An arginine flanked by an aspartate and a proline gives a charged edge to an otherwise largely hydrophobic, helical site on a DUF3572 domain-containing protein from Devosia. This protein, or possibly one domain of it, was the target for an 89-residue minibinder.

Target sequence: MTFTSRFPEDEKKQKSTSHKQFAEAALGYLAAAPDELARFMAAAGYDPDQLRSAIDSNELDLALMDYFATNEPALLAMCSNMKLDVESFMAAWRRLNGAL

Starting binder sequence: SRREELKKAVEERYNEVKEKLEEKGVKDYELELKEDEDNFYLYVRVGDKELKLRLSEEPGSEAINILYFILNFFEVLDIIEAYIKKASQ

Structure prediction before any mutation:
Amino acid sequence: MTFTSRFPEDEKKQKSTSHKQFAEAALGYLAAAPDELARFMAAAGYDPDQLRSAIDSNELDLALMDYFATNEPALLAMCSNMKLDVESFMAAWRRLNGAL
Amino acid sequence: SRREELKKAVEERYNEVKEKLEEKGVKDYELELKEDEDNFYLYVRVGDKELKLRLSEEPGSEAINILYFILNFFEVLDIIEAYIKKASQ
Repeated sequence: MTFTSRFPEDEKKQKSTSHKQFAEAALGYLAAAPDELARFMAAAGYDPDQLRSAIDSNELDLALMDYFATNEPALLAMCSNMKLDVESFMAAWRRLNGAL
Repeated sequence: SRREELKKAVEERYNEVKEKLEEKGVKDYELELKEDEDNFYLYVRVGDKELKLRLSEEPGSEAINILYFILNFFEVLDIIEAYIKKASQ
């Protein structure tokens, strides 16, 4: 008897799409917004060399999501600029923090 | 166009440096904006410190290239601030 997996591709696809996509959009927004980038780096404790080294890391993804989730004016500006749904962003953030 | 957007970004950084230097009354500086076939350059000298920043048109790395350009630009601003602080002693 072969045990078939449950729909893991749907769960992984949604999880990857929602959280990594939001972190990538947030970083792209910051690249075009020097003042906000500086504020993020100060709040998260990155200098330029540390940020360069953290590109593509899960640690940076989490720091980006935490920054915007806890700074509503910045979140609204980023979501407006990047055409993201704020509630979808917050749901992804809660999943990362609530499940872990 | 893409090249025009990158040039605009470098020109904005050029104007930012110039405005800051003029606002603070810094006179011992050089500032140049250059370009070649593939790159844009921002040259800055303040006192005895100098940096040359590059923004490349290389496809496939645009977002990271722009991010690194901005990160290096923060170092330019730090050099200016350090010079201003020293001059005020």

All structures and binding outcomes described here were computed from models of the interface, and none was measured. The binder met the target through its second helix. Changes were always made to the binder, and each variant was compared with the baseline, the best design up to that point.

## Variant 1: I70R/F74L/E75H

Binder Ile70 rested against target Pro34 and Leu37, Phe74 lay against target Leu37 and Met41, and Glu75 sat near the like-charged target Asp49. The variant's predicted affinity decreased sharply. The complex could not be modelled reliably, although a charged arginine would plausibly be ill suited to this nonpolar patch.

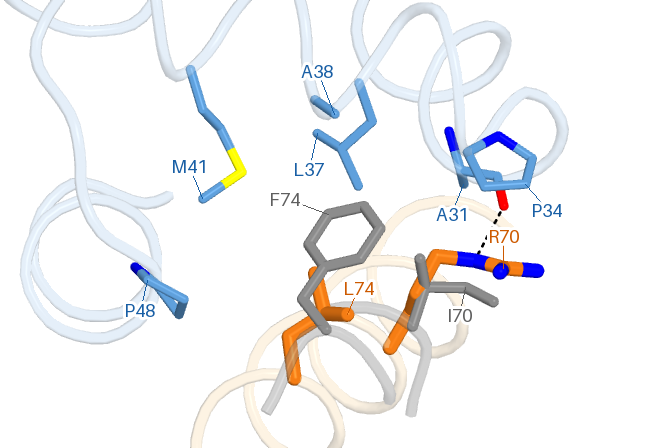
I70R and F74L near target Pro34, Leu37 and Met41, with old side chains in gray, new ones in orange and target residues in blue. Each close-up shows one of several predicted models, with close polar atoms joined by dashes; the discussion ignores those that don't recur across predictions.

## Variant 2: L53S/I64L/Y68F/I70V

Binder Leu53, in the third strand, had no lasting target contact. Ile64 touched the target's loop residue Ile55, Tyr68 touched target Arg52 and Ile55, and Ile70 met target Pro34 and Leu37. Predicted binding improved, and all four changes entered the baseline. The new helix residues kept the same partners, while binder Glu75 gained contact with target Pro48. Subtly better nonpolar packing may have been responsible, but no single change could be credited.

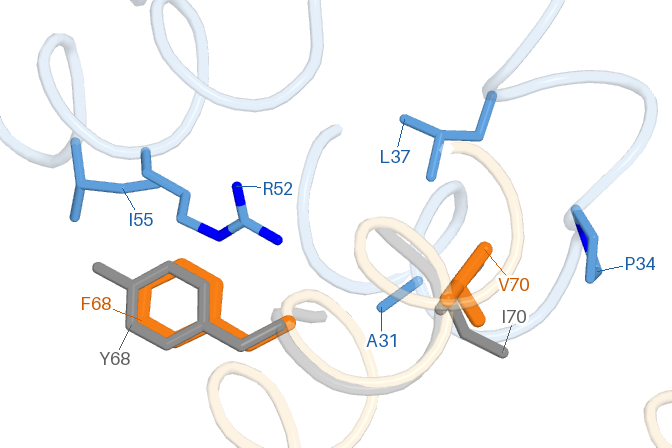
I70V and Y68F beside target Pro34, Leu37, Arg52 and Ile55.

## Variant 3: R13Q/L71E/F74L/E75A

Binder Arg13, in the first helix, grazed target Pro34. Leu71 nestled among target Met41, Pro48, Leu51 and Arg52, while Phe74 covered target Pro34, Leu37, Ala38 and Met41. Glu75 touched target Pro48 and formed a salt bridge with Arg52. Following these changes, the binder was predicted to bind far less tightly. No dependable binding mode emerged. Burying a carboxylate in place of Leu71 was one likely penalty.

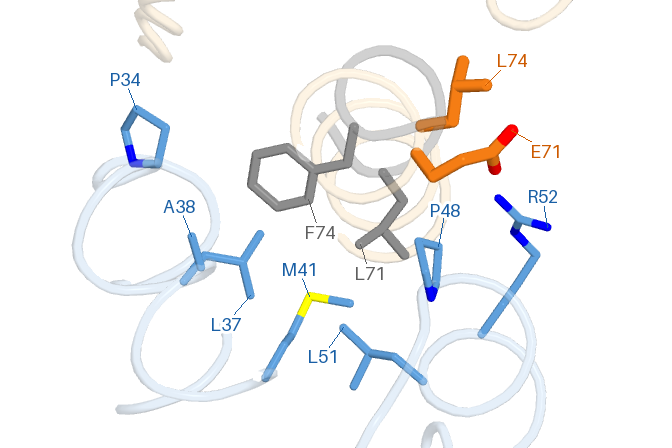
L71E and F74L with target Leu37, Met41, Pro48, Leu51 and Arg52.

## Variant 4: R13I/F68D/N72D/E75F

Binder Arg13 skirted target Pro34. The other three residues surrounded target Arg52: Phe68 lay against it and Ile55, Asn72 hydrogen-bonded to it, and Glu75 paired with its charge. The computed verdict was strongly destabilizing for binding. Both new aspartates formed salt bridges with Arg52, and Asp68 added a backbone hydrogen bond, but Ile13 and Phe75 found no stable partner. The new charge pairs apparently could not make up for the lost packing.

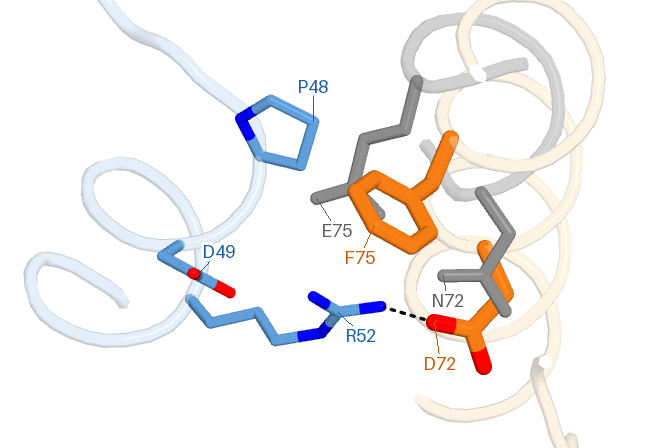
E75F and N72D near target Pro48, Asp49 and Arg52.

## Variant 5: E22K/E75D

Binder Glu22, in the first helix, made no consistent target contact. Glu75 touched target Pro48 and bridged to Arg52, close to Asp49. The variant was expected to bind more weakly than the baseline. Asp75 kept the same interactions and Lys22 stayed off the interface, so the contacts did not explain the loss.

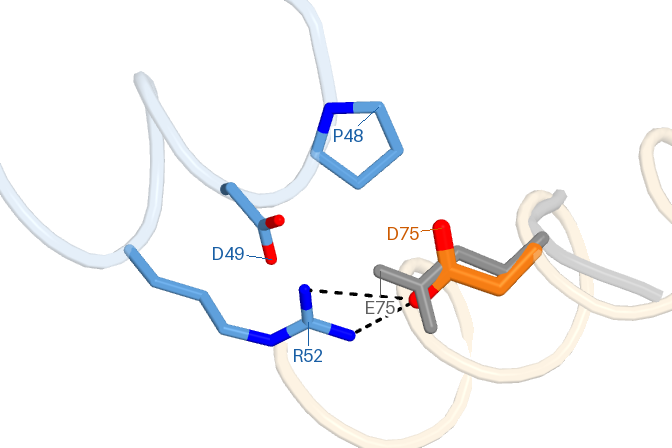
E75D beside target Pro48, Asp49 and Arg52.

## Variant 6: V17I/V70L/N72D

Binder Val17 lay outside the interface, Val70 touched target Pro34 and Leu37, and Asn72 hydrogen-bonded to target Arg52. Modelled binding improved, making this the new baseline. Ile17 remained apart from the target. Leu70 additionally reached target Ala31, which binder Leu67 ceased to touch, and Asp72 formed a salt bridge with Arg52. Fuller nonpolar coverage and a charge pair, this time with Phe68 intact, may both have helped.

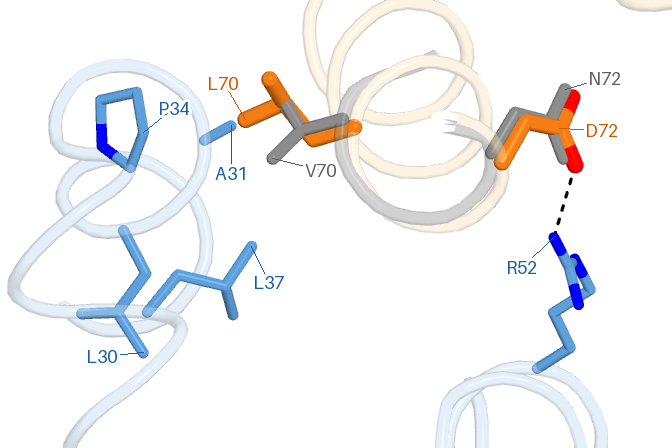
V70L and N72D with target Ala31, Pro34, Leu37 and Arg52.

## Variant 7: L64M/L67Y/F74W/E75Q

Binder Leu64 met target Ile55, Leu67 met target Leu27 and Leu37, and Phe74 met target Leu37, Ala38 and Met41. Glu75 bridged to target Arg52. Predicted affinity fell steeply, and the binder could not be placed with confidence. Two enlarged side chains may have held the helix away from the target.

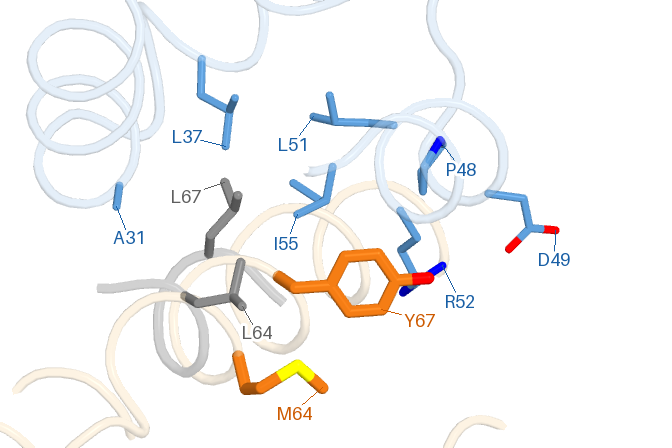
L67Y and L64M, overlaid on the earlier design's pose, near target Ala31, Leu37, Leu51 and Ile55.

## Variant 8: L70V/F74L/E75R

Binder Leu70 spanned target Ala31, Pro34 and Leu37, Phe74 spanned target Leu37, Ala38 and Met41, and Glu75 paired with target Arg52. Binding was greatly reduced in the prediction. Val70 retained only Pro34 and Leu74 only Leu37, while Arg75 paired with target Asp49 instead. Binder Leu67 and Phe73 picked up target Ala31 and Pro34, respectively, but this seemingly did not offset the thinner hydrophobic cover.

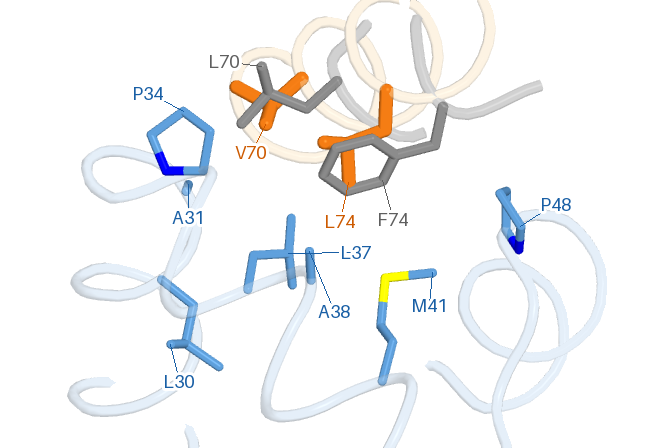
F74L and L70V against target Ala31, Pro34, Leu37, Ala38 and Met41.

## Variant 9: L67V/F68W/D78P

Binder Leu67 touched target Leu27 and Leu37, Phe68 lay along target Arg52 and Ile55, and Asp78 brushed target Pro48. With these changes the binder was expected to hold the target much less tightly. Val67 exchanged Leu37 for target Ala31, Trp68 kept the same partners, and Pro78 made no lasting contact. Proline cannot donate a backbone hydrogen bond and may have distorted the binding helix.

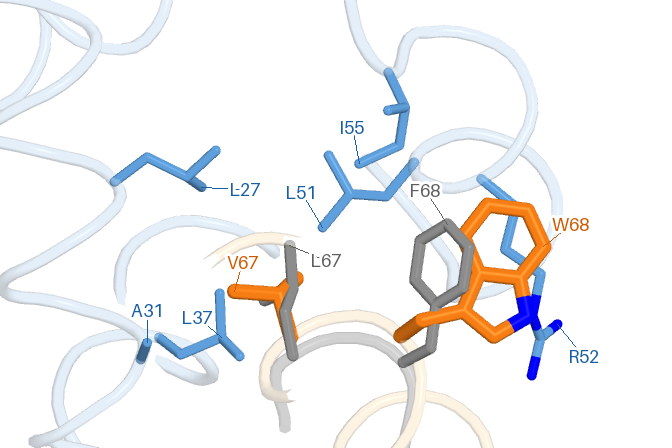
L67V and F68W with target Leu27, Ala31, Leu37, Arg52 and Ile55.

## Variant 10: L64T/F68M

Binder Leu64 and Phe68 both touched target Ile55, and Phe68 also met target Arg52. The model judged the pair of changes destabilizing for binding. Met68 preserved both partners, whereas Thr64 lost Ile55. The shorter, more polar threonine probably left this loop residue less well covered, although losing the aromatic ring may also have mattered.

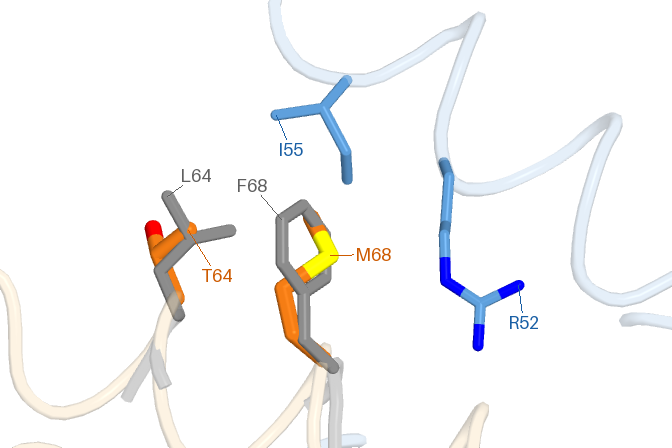
F68M and L64T beside target Arg52 and Ile55.

## Variant 11: L67V/L71Y/E75D/D78I

Binder Leu67 contacted target Leu27 and Leu37, and Leu71 sat among target Met41, Pro48, Leu51 and Arg52. Glu75 bridged to that arginine, and Asp78 lightly touched target Pro48. Far weaker binding than the baseline was predicted, with no trustworthy arrangement of the complex. Tyrosine may have been too bulky and polar for the space that Leu71 filled.

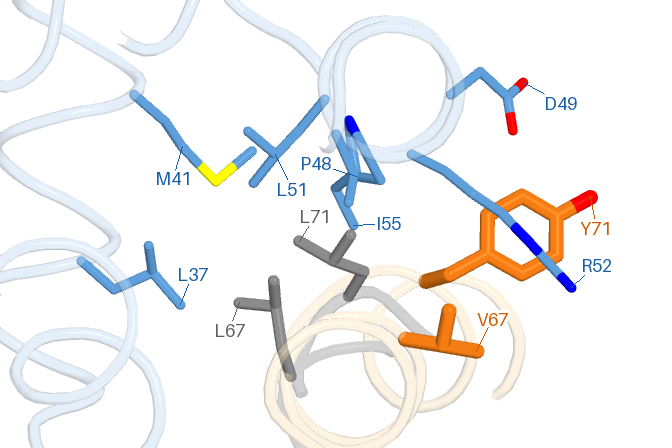
L71Y and L67V near target Leu37, Met41, Pro48, Leu51 and Arg52.

## Variant 12: L64W/E75I

Binder Leu64 lay against target Ile55, while Glu75 touched target Pro48 and paired with Arg52. Computed binding suffered. Trp64 reached target Leu27 as well as Ile55. Ile75 kept Pro48 and removed the like-charge proximity to target Asp49, but gave up the salt bridge. That bridge may have been worth more than the gains, unless the tryptophan itself fitted poorly.

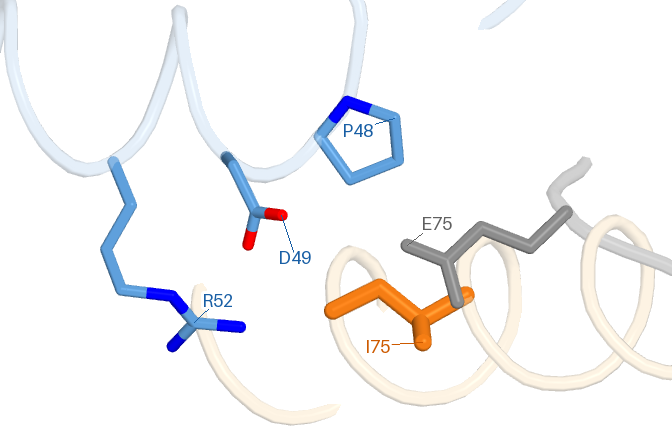
E75I with target Pro48, Asp49 and Arg52.

## Variant 13: R13Q/L67M

Binder Arg13 made glancing contact with target Pro34, and Leu67 touched target Leu27 and Leu37. The variant's modelled affinity decreased markedly. Met67 kept those partners and added target Leu30 and Ala31, yet Gln13 had no stable contact and binder Glu75 lost target Pro48. The longer methionine may have shifted the helix, or Arg13 may have mattered more than its light contact suggested.

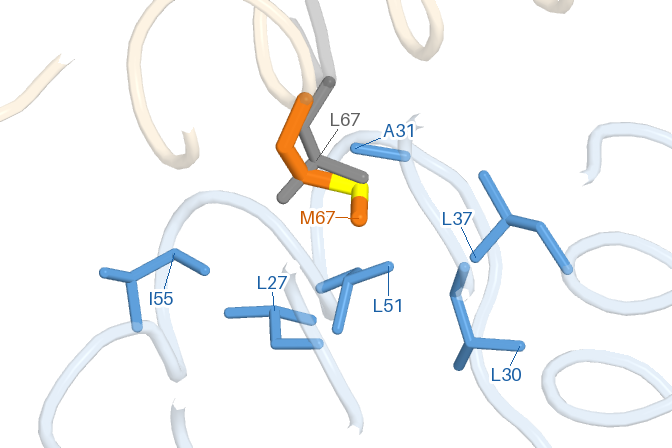
L67M among target Leu27, Leu30, Ala31 and Leu37.

## Variant 14: L67H/F74Y/E75D

Binder Leu67 and Phe74 shared target Leu37, with the former also meeting Leu27 and the latter Ala38 and Met41. Glu75 paired with target Arg52. Predicted binding was severely reduced, and the binder's position was left uncertain. Histidine and tyrosine both brought polar groups to a nonpolar surface, where shedding water was probably costly.

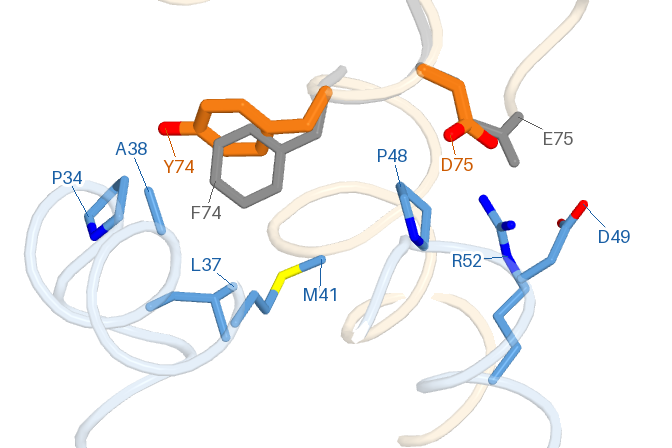
F74Y and E75D, overlaid on the earlier design's pose, near target Leu37, Met41, Asp49 and Arg52.

## Variant 15: A63R/L67A/F68A

Binder Ala63 just reached target Ala31, Leu67 met target Leu27 and Leu37, and Phe68 met target Arg52 and Ile55. After these changes, the binder was computed to bind far less tightly. No credible complex was obtained. The two alanines presumably removed too much hydrophobic surface, and the arginine may have added crowding.

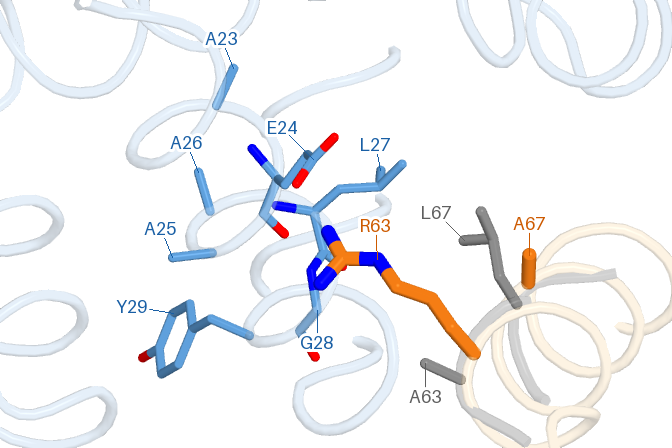
A63R and L67A, overlaid on the earlier design's pose, beside the target stretch from Ala23 to Tyr29.

## Variant 16: I17V/L55I/L70Q/E75P

The binder's Ile17 and Leu55 had no persistent target contacts. Leu70 covered target Ala31, Pro34 and Leu37, and Glu75 engaged target Pro48 and Arg52. The predicted effect was highly destabilizing for binding. Positions 17 and 55 of the binder stayed off the interface, Gln70 only skimmed its patch, and Pro75 lost its partners, although binder Leu67 regained target Ala31. A polar amide on a hydrophobic surface and a proline within the helix were both plausible causes.

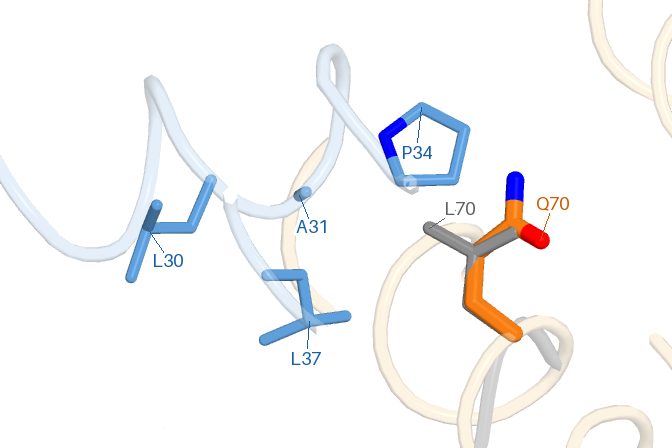
L70Q beside target Leu30, Ala31, Pro34 and Leu37.

## Variant 17: E75D/I79M

Binder Glu75 touched target Pro48 and bridged to Arg52 near Asp49, while Ile79, further along the helix, had no regular target contact. The variant was expected to bind more strongly than the baseline, which it replaced. Asp75 kept the same interactions and Met79 gained none, leaving the improvement unexplained by contacts. Since E75D had accompanied a predicted loss in variant 5, its value may have depended on the surrounding sequence, or the companion changes may have decided both results.

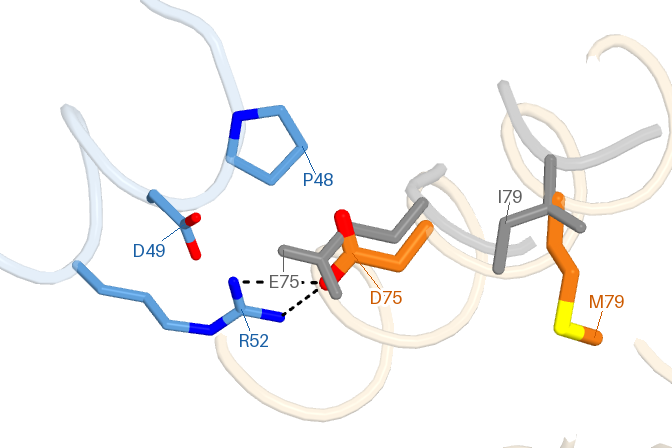
E75D and I79M with target Pro48, Asp49 and Arg52.

## Variant 18: L67V/L70W/D72W/D75Q

Binder Leu67 touched target Leu27 and Leu37, Leu70 covered target Ala31, Pro34 and Leu37, and Asp72 and Asp75 both paired with target Arg52. Binding suffered in the model. Val67 traded Leu37 for Ala31, while Trp70 kept Pro34 and Leu37 and hydrogen-bonded to the Ala31 backbone. Trp72 scarcely reached Arg52, and Gln75 retained target Pro48 and hydrogen-bonded to Asp49 and Arg52. The new hydrogen bonds apparently did not compensate for the lost salt bridges and altered packing.

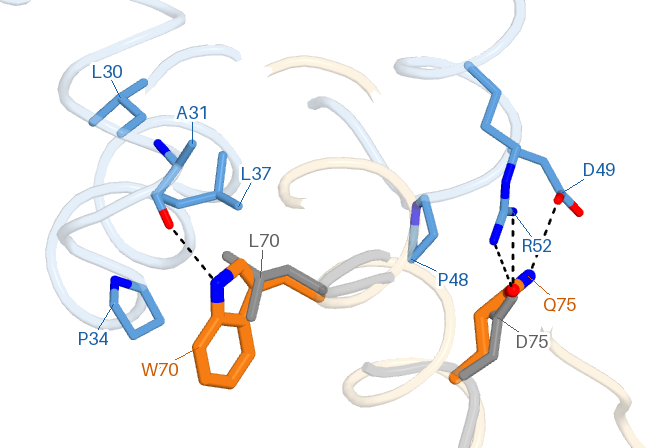
L70W and D75Q near target Ala31, Pro34, Leu37, Asp49 and Arg52.

## Variant 19: F68W/F74M

Binder Phe68 rested on target Arg52 and Ile55, and Phe74 on target Leu37, Ala38 and Met41. The variant's predicted affinity decreased, so the baseline was retained. Both replacements kept their partners, and Met74 also reached target Pro48. The contacts offered no clear explanation, though flexible methionine or bulkier tryptophan may have fitted less snugly than phenylalanine.

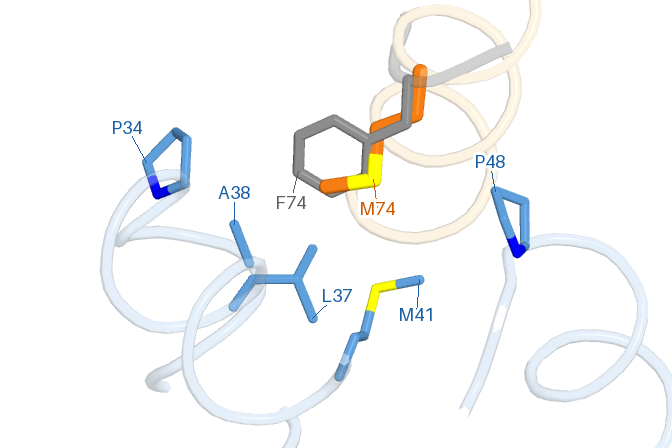
F74M against target Leu37, Ala38, Met41 and Pro48.

## The resulting design and its site

Variant 17 was the best design overall. It differed from the start by V17I/L53S/I64L/Y68F/I70L/N72D/E75D/I79M, had a confidently modelled interface, and was predicted to bind far better than the starting binder.

Final binder sequence: SRREELKKAVEERYNEIKEKLEEKGVKDYELELKEDEDNFYLYVRVGDKELKSRLSEEPGSEALNILFFLLDFFDVLDMIEAYIKKASQ

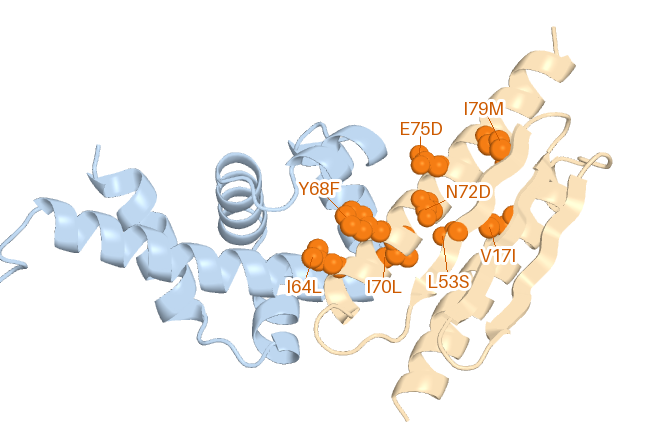
The whole final complex, with the target in pale blue, the binder in pale orange and the side chains that differ from the start as orange spheres.

Because changes always came in groups, preferences at individual positions remained inferences. The predictions favored a helix with a continuous hydrophobic face. Binder Leu67, Leu70 and Phe74 surrounded target Leu37 and between them reached target Leu27, Ala31, Pro34, Ala38 and Met41, with binder Ile66 also touching Ala31. Binder Leu71 fitted among target Met41, Pro48, Leu51 and Arg52, and Leu64 and Phe68 covered target Ile55. Every variant that replaced Leu67, Leu71 or Phe74 was predicted to bind worse, whereas positions 64 and 70 accepted modest aliphatic exchanges and position 68 accepted phenylalanine for tyrosine.

At the charged edge, the predictions favored acidic side chains at binder positions 72 and 75, paired with target Arg52 despite the nearby Asp49, while Phe68 lay against the same arginine. They disfavored polar or charged groups on the hydrophobic face, marked shrinkage or enlargement of its side chains, proline in the binding helix, and sacrificing the salt bridges to target Arg52, even where a replacement touched more of the target.